User: The target is a metallophosphoesterase family protein from Eubacteriales, possibly one domain of it.

Target sequence: MLPDNDHTIEIMNKTKTPIILCGHTHVQSKFINNLKCLLNPGSVGVSLFREGRTQFLILHGSKTTWSEEFVSLEYNVDDVINDMYNAKLNEHAPYWSLITETILRGGNISHGRVLSKAMELCKEKTGVCVWPDIPEEYWEQAVNEILEI

Starting antibody Fv, numbered sequentially along each chain: VH: EVQLQESGPSLVKPSQTLSLTCSVTGDSVTSRAWSWIRKFPGNKLEYMGYIDSDGGTYYHPSLKSRISITRDTSKNQHYLQLSSVTTEDTATYYCANGFLEYWGEGTLVTVSA VL: DIVLTQSPATLSVTPGDSVSLSCRASQSVGRFLHWYQQKSHESPRLLIKYADMLSSGIPSRFSGSGSGTDFTLSINSVETEDFGMYFCQQIQEKPRTFGGGTKLEIK

Predicted structure:
């Protein structure tokens, strides 16, 4: 759910609560519309646009109000990556492993961005493409195109 | 199968603009990023830049004031222009895709008075 | 810019030998290192991508290893068609840079 989108504003106007929590984008954000607040805590495991940080949100309550605290903590990225290799993720899902490693090291990429590109390439070439049945060549091309630029 | 072929002059005078064409077959010029690389005498390789599938460009900082990479979708070609050349621009010029998986044959360009 | 230092500059071997070529980065590049082969009068050929992933159509006698700053290209039982230049390239950050190359030649 993206801030200031017309669809987002419509949902916020229909909601009865003053605070709305959302996820999916893996990006910490706050958006205010008509006395309502949309909060995205980010991602604990796969945060975007942050150099290997674990992200969450703390809500501080009082009798009449809430306040939010966005938290971003560092963790040992090398240990996580070593765990991924020890579990042989790079052998079982080589491109997923590569994308995940890139995200953990602060690279400008996401699993969703790669999926969208792979589906676009597949649909352009074959006319039809349905996740998870995307041929490996489109995953490879999408990854290479995104990571190389 | 994707194939690339460079074309253009082999001799360019100092201060002129070097213009090269890369003809692409087996794929659309809009389907992926396309790069230019050069190899100097002495086996030194330099990545010059690319044009991506959306038409956005990236240029090596040392060339940024002199380089232009463009494309023509109707001819399925992309182009390198390098202005104000000197003898230090003498090299073999290659076009490739952005991931450098498919390479042209290369063309030697000599900059000499 | 990230500097890639390849060693040795020249490696003289007999067909059948097994060899290792080194590429060292001036700062960490993670897994974002590629290896290329260039034979005389030919264009470069992608051998290994992302440090250890064999490119399509490359014989299994080629392998890559390493991460961070120290990388190795290994050739198990060199064949006569393997002689030529070998380059590493980093793509961790721009500008993308190549190593100076290692020449693999017949002894």
């Amino acid at each position: 759910m993206l801030p200031d989108n017309d669809h987002t504003i419509e949902i916020m106007n229909k909601t009865k609560t003053p605070i709305i929590l959302c996820g999916h984008t893996h990006v910490q954000s706050k958006f205010i519309n008509n006395l309502k607040c949309l909060l995205n805590p980010g991602s604990v495991g796969v945060s975007l646009f942050r150099e290997g940080r674990t992200q969450f949100l703390i809500l501080h309550g009082s009798k009449t109000t809430w306040s939010e605290e966005f938290v971003s903590l560092e963790y040992n990225v090398d240990d996580v990556i070593n765990d991924m290799y020890n579990a042989k993720l790079n052998e079982h899902a080589p491109y997923w492993s590569l994308i995940t490693e890139t995200i953990l090291r602060g690279g400008n990429i996401s699993h969703g961005r790669v999926l969208s590109k792979a589906m676009e390439l597949c649909k352009e070439k074959t006319g039809v493409c349905v996740w998870p049945d995307i041929p490996e060549e489109y995953w490879e091309q999408a990854v290479n195109e995104i990571l190389e630029i | 199968e994707v194939q690339l072929q460079e074309s253009g002059p082999s001799l360019v005078k100092p201060s002129q603009t070097l213009s090269l064409t890369c003809s692409v077959t087996g794929d659309s010029v809009t389907s992926r990023a396309w790069s230019w690389i050069r190899k100097f005498p002495g086996n030194k390789l330099e990545y010059m830049g690319y044009i991506d599938s959306d038409g956005g460009t990236y240029y090596h900082p040392s060339l940024k004031s002199r380089i232009s990479i463009t494309r023509d979708t109707s001819k399925n070609q992309h182009y390198l222009q390098l202005s104000s050349v000197t003898t230090e621009d003498t090299a073999t010029y290659y076009c490739a895709n952005g991931f450098l998986e498919y390479w042209g044959e290369g063309t030697l360009v000599t900059v000499s008075a | 810019d990230i500097v890639l230092t390849q060693s040795p500059a020249t490696l003289s071997v007999t067909p059948g030998d097994s060899v290792s070529l080194s590429c060292r980065a001036s700062q960490s590049v993670g897994r974002f290192l590629h290896w290329y082969q260039q034979k005389s009068h030919e264009s470069p050929r992608l051998l290994i991508k992302y440090a250890d992933m064999l490119s399509s159509g490359i014989p299994s006698r080629f392998s890559g290893s390493g991460s961070g700053t120290d990388f190795t290209l290994s050739i198990n039982s060199v064949e006569t068609e393997d002689f030529g230049m070998y380059f590493c390239q980093q793509i961790q950050e721009k500008p993308r840079t190549f190593g100076g190359g290692t020449k693999l030649e017949i002894k």

Advisor: All structures and outcomes here are predictions, with no measurements behind them.

User: What does heavy-chain S53R, in CDR-H2, do?

Advisor: The mutant is more likely to bind, by the model, and becomes the parent. The starting antibody cannot be placed reliably on the target, whereas Arg53 forms salt bridges with target Glu124 and Glu145. Pairing with these acids probably outweighs repulsion from the target's nearby Lys117.

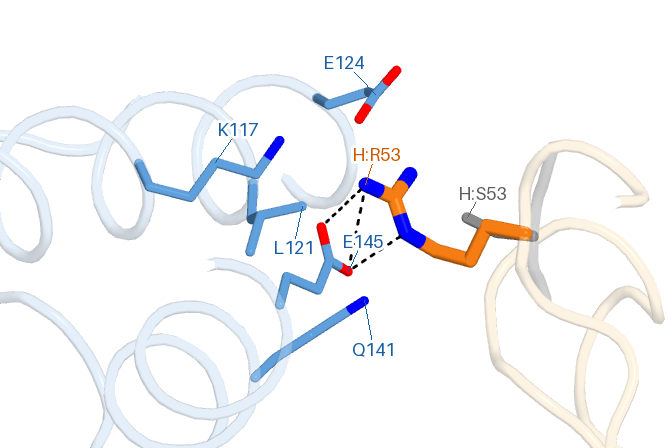
Heavy-chain S53R with the old binder laid onto the new pose: old side chain gray, new one orange, and target Lys117, Glu124, Glu145 and neighbours blue. Here and below, any dashes link polar atoms that lie close in one sampled model; only those that persist from model to model count as bonds in the text.

User: What about heavy-chain Y50W and F99L together with light-chain G30Y and D52N?

Advisor: This mutant scores far above the parent, and all four mutations carry forward. In CDR-H2, Trp50 rests against target Glu148, where tyrosine had no lasting contact. In CDR-H3, Leu99 keeps phenylalanine's contact with target Asn144 and trades Gln141 for Glu140.

In CDR-L1, Tyr30 covers target Thr102, Arg105, Gly106 and Gly107, which glycine did not engage. In CDR-L2, Asn52 hydrogen-bonds to target Tyr85, whereas aspartate bonded to Asn90. The added aromatic packing may help, but other contacts shift too, and no single mutation can take the credit.

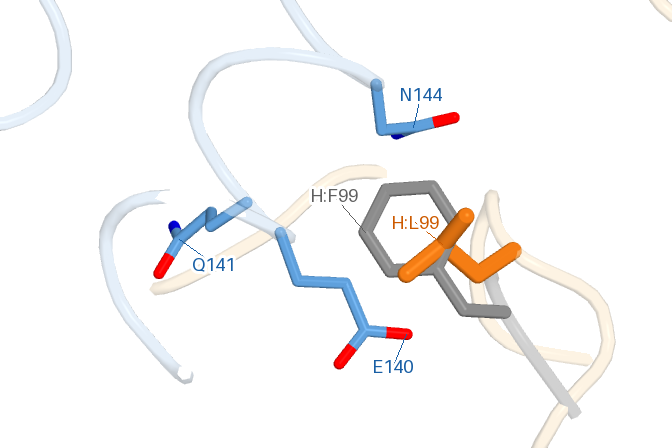
Heavy-chain F99L beside target Glu140, Gln141 and Asn144.

User: How does light-chain F32Y, in CDR-L1, fare?

Advisor: It is predicted to be harmful, so Phe32 stays. Both rings sit against target Leu98, Thr102 and Leu147, and tyrosine adds a hydrogen bond to Thr102. That bond may not repay the cost of burying a hydroxyl in a largely nonpolar patch. Light-chain Tyr30 also loses target Gly106.

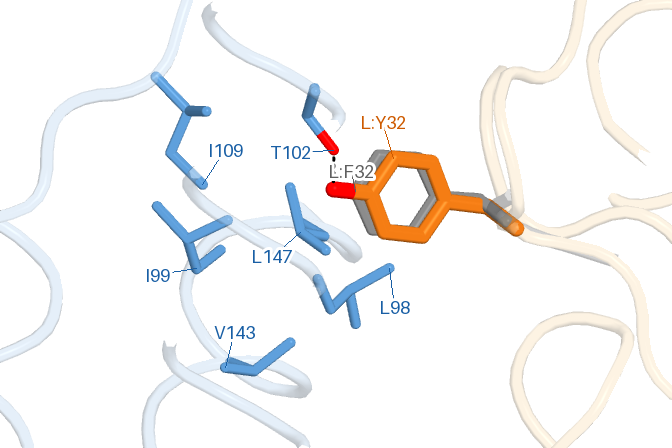
Light-chain F32Y among target Leu98, Thr102 and Leu147.

User: And heavy-chain L99H?

Advisor: It scores about level with the parent, which keeps Leu99. Histidine retains the contact with target Asn144 but loses Glu140, suggesting that the latter contact contributes little.

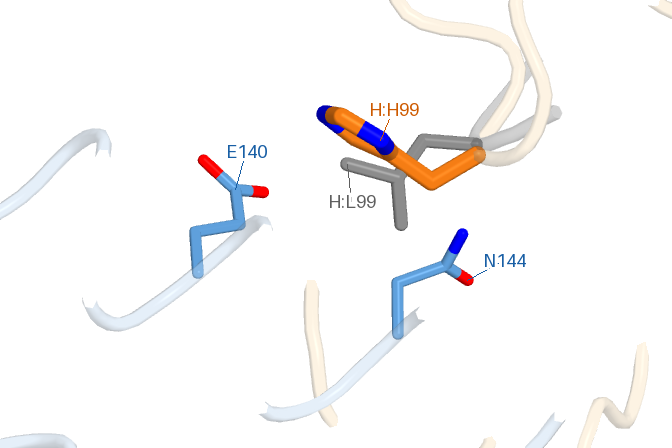
Heavy-chain L99H with target Glu140 and Asn144.

User: What happens with heavy-chain W50L?

Advisor: The mutation is predicted to be harmless, though no gain, and Trp50 remains. Leucine meets target Glu148 as tryptophan does, and light-chain Lys94 and Arg96 now lean on that residue too. A large ring seems dispensable here.

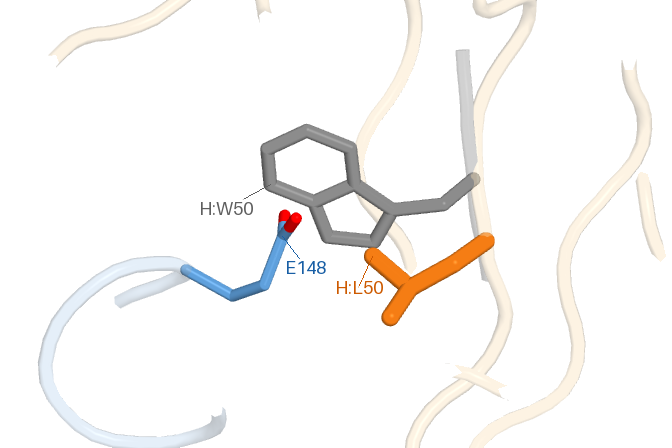
Heavy-chain W50L next to target Glu148.

User: What does heavy-chain R53V do?

Advisor: By the model, this mutant is less likely to bind, and it is dropped. The parent's Arg53 lies against target Leu121 and pairs with Glu124 and Glu145. Valine, short and uncharged, holds no stable contact, which probably explains the decline.

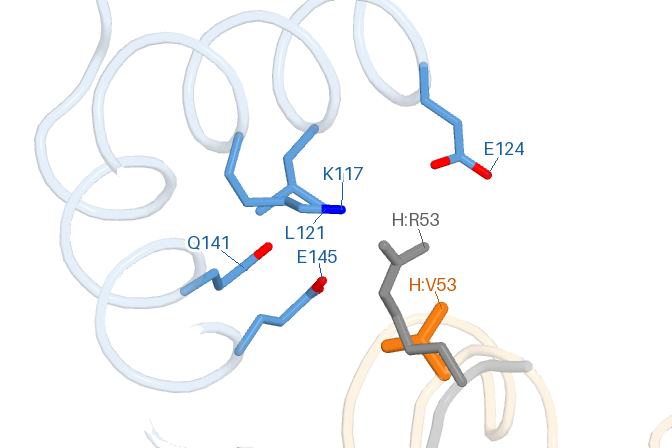
Heavy-chain R53V near target Leu121, Glu124 and Glu145.

User: How about heavy-chain A33F, in CDR-H1?

Advisor: It scores much like the parent, so Ala33 is kept. Alanine only grazes target Glu148, while phenylalanine presses on both Glu145 and Glu148. Light-chain Arg96 also gains a salt bridge to that same Glu148. The contacts do not explain why these additions bring no benefit.

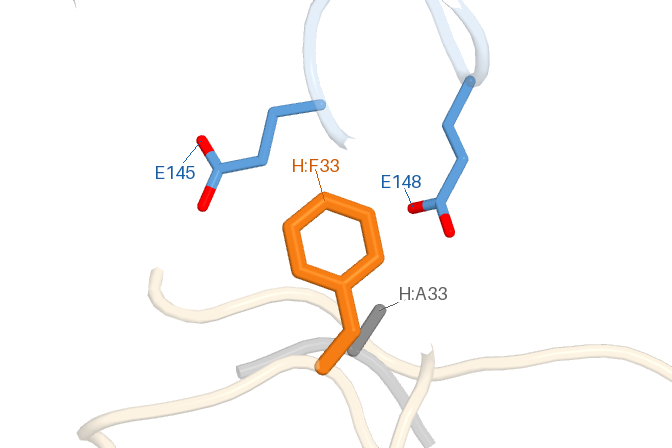
Heavy-chain A33F beside target Glu145 and Glu148.

User: What if heavy-chain R53Q and G98Y are combined with light-chain R31V and F32M?

Advisor: The mutant is far less likely to bind, by the model, and the parent stands. No reliable pose emerges, so only the old contacts offer clues. Heavy-chain Arg53 supplied salt bridges, and Gly98 in CDR-H3 brushed target Asn144. In CDR-L1, Arg31 paired with target Glu101, hydrogen-bonded to Tyr85 and touched Leu98, while light-chain Phe32 covered the nonpolar patch. Losing several anchors at once is a plausible cause, but the blame cannot be divided.

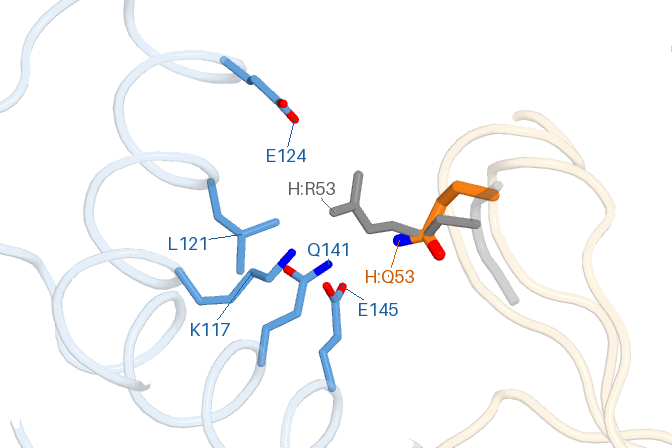
Heavy-chain R53Q, with the mutant laid onto the parent's pose, near target Lys117, Glu124 and Glu145.

User: And heavy-chain A33G, W50L and R53Y with light-chain Y30K?

Advisor: This combination scores far below the parent and is discarded. The antibody docks differently. Heavy-chain Tyr53 meets target Asn86 instead of the glutamates that arginine held, and heavy-chain Gly33 skims that asparagine instead of Glu148. Heavy-chain Leu50 has no consistent partner. Light-chain Lys30 lies against target Glu140, away from the patch tyrosine covered. W50L alone appears harmless, so the other mutations, or the combination, are probably responsible.

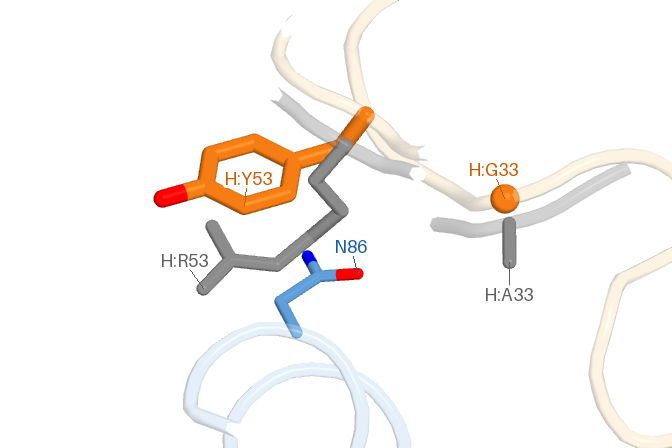
Heavy-chain R53Y and A33G near target Asn86, with the old binder laid onto the new pose.

User: What does heavy-chain R53Y do alone?

Advisor: It is predicted to be harmful and is not adopted. Tyrosine preserves arginine's packing against target Leu121 and Glu145 but cannot form the salt bridges. Heavy-chain Asp52 also ends up near the like charge of target Glu145. Bulk apparently cannot replace positive charge here.

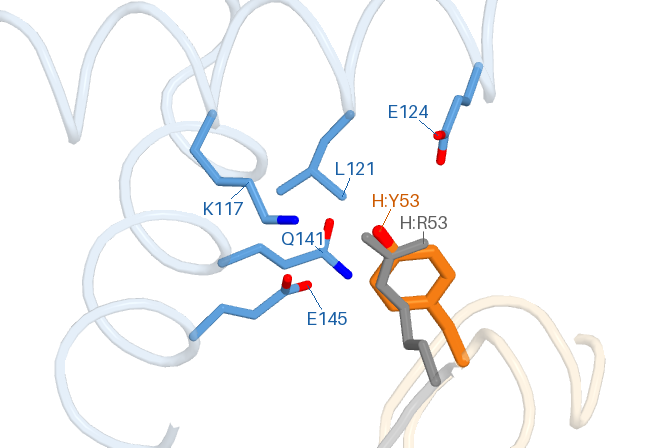
Heavy-chain R53Y with target Leu121, Glu124 and Glu145.

User: How does light-chain F32K turn out?

Advisor: The mutant scores far below the parent, which retains Phe32. Lysine still reaches target Leu147 but gives up Leu98 and Thr102, and light-chain Tyr30 loses target Thr102 as well. As with tyrosine, a polar group seems ill suited to this patch, and a charged one more so.

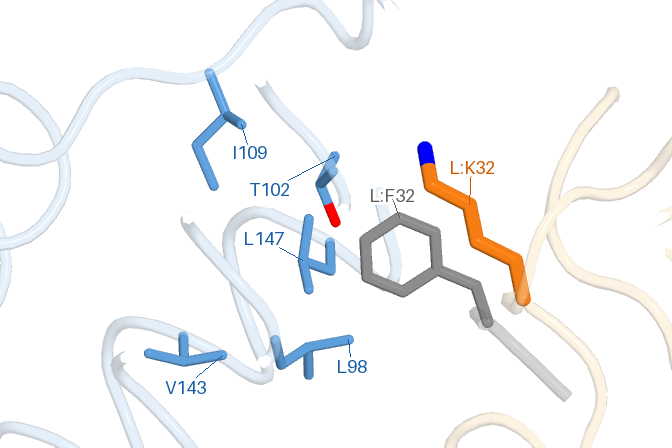
Light-chain F32K among target Leu98, Thr102 and Leu147.

User: What about light-chain Y30F?

Advisor: By the model, binding is about as likely as before, and Tyr30 stays. Phenylalanine covers the same target residues, Thr102, Arg105, Gly106 and Gly107, so the hydroxyl appears to add little.

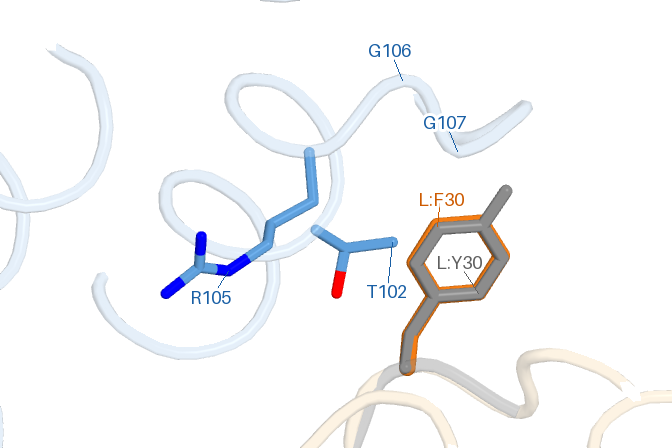
Light-chain Y30F against target Thr102, Arg105, Gly106 and Gly107.

User: And heavy-chain R53S?

Advisor: This return to the starting residue scores below the parent, so Arg53 remains. Serine makes no persistent contact, and the salt bridges to target Glu124 and Glu145 vanish. Arginine seems to matter even with the other adopted mutations in place.

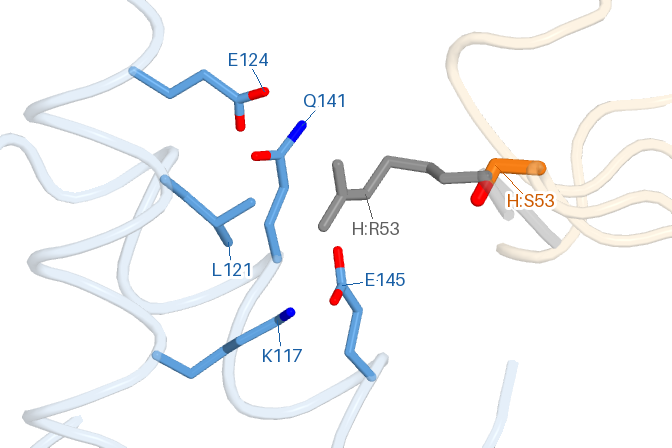
Heavy-chain R53S near target Leu121, Glu124 and Glu145.

User: What comes of light-chain I91Y, in CDR-L3?

Advisor: The model makes this mutant less likely to bind, and Ile91 is kept. Isoleucine nestles against target Leu147, whereas tyrosine finds no stable partner. Light-chain Lys94 also loses its hydrogen bond to the backbone of target Glu148. The larger ring may not fit where the branched side chain does.

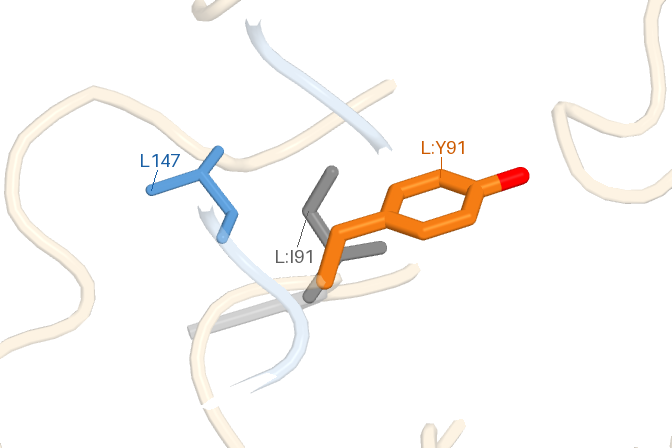
Light-chain I91Y beside target Leu147.

User: How does light-chain Y50F, in CDR-L2, fare?

Advisor: It is predicted to be helpful, and the mutant becomes the parent. Both rings contact target Tyr95, Leu98 and Val143, so the contacts alone do not explain the gain. Removing the hydroxyl may make the ring easier to bury against this hydrophobic surface.

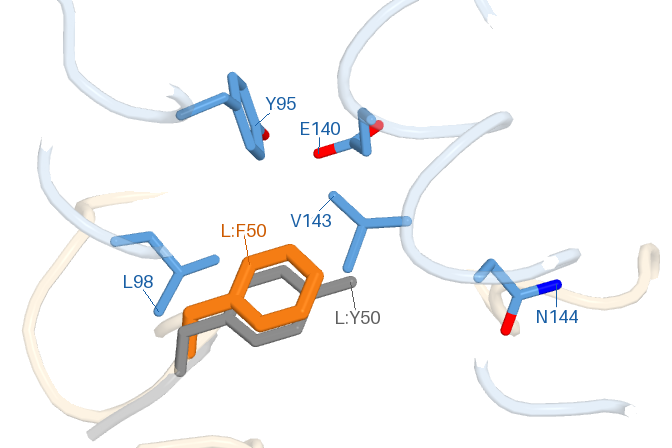
Light-chain Y50F with target Tyr95, Leu98 and Val143.

User: Which design is best overall?

Advisor: The one carrying heavy-chain Y50W, S53R and F99L with light-chain G30Y, Y50F and D52N. It scores far above the start, and its interface is confidently predicted.

Its sequence: VH: EVQLQESGPSLVKPSQTLSLTCSVTGDSVTSRAWSWIRKFPGNKLEYMGWIDRDGGTYYHPSLKSRISITRDTSKNQHYLQLSSVTTEDTATYYCANGLLEYWGEGTLVTVSA VL: DIVLTQSPATLSVTPGDSVSLSCRASQSVYRFLHWYQQKSHESPRLLIKFANMLSSGIPSRFSGSGSGTDFTLSINSVETEDFGMYFCQQIQEKPRTFGGGTKLEIK

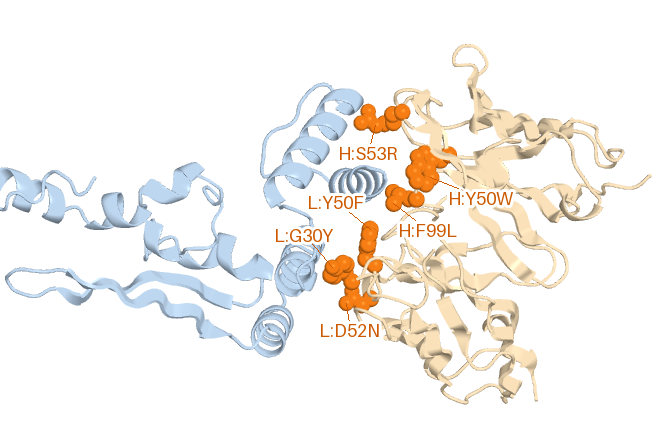
The whole final complex, target pale blue and binder pale orange, with side chains that differ from the start as orange spheres.

User: What does this target want from a binder?

Advisor: The predictions favor arginine at heavy-chain 53, reaching target Glu124 and Glu145. They also favor nonpolar light-chain residues, Phe32, Phe50 and Ile91, over the target surface formed by Tyr95, Leu98, Val143 and Leu147. At light-chain 30, tyrosine and phenylalanine serve about equally.

Modelled salt bridges also join light-chain Arg31 to target Glu101, light-chain Lys49 to target Glu140, and heavy-chain Asp27 to target Lys125, though no mutant isolates their value. Heavy-chain 33, 50 and 99 each tolerate the single substitution tried.

The predictions argue against short or neutral replacements at heavy-chain 53, polar or charged groups at light-chain 32, and a bulky tyrosine at light-chain 91. They reward matching each patch's chemistry more than simply adding contacts.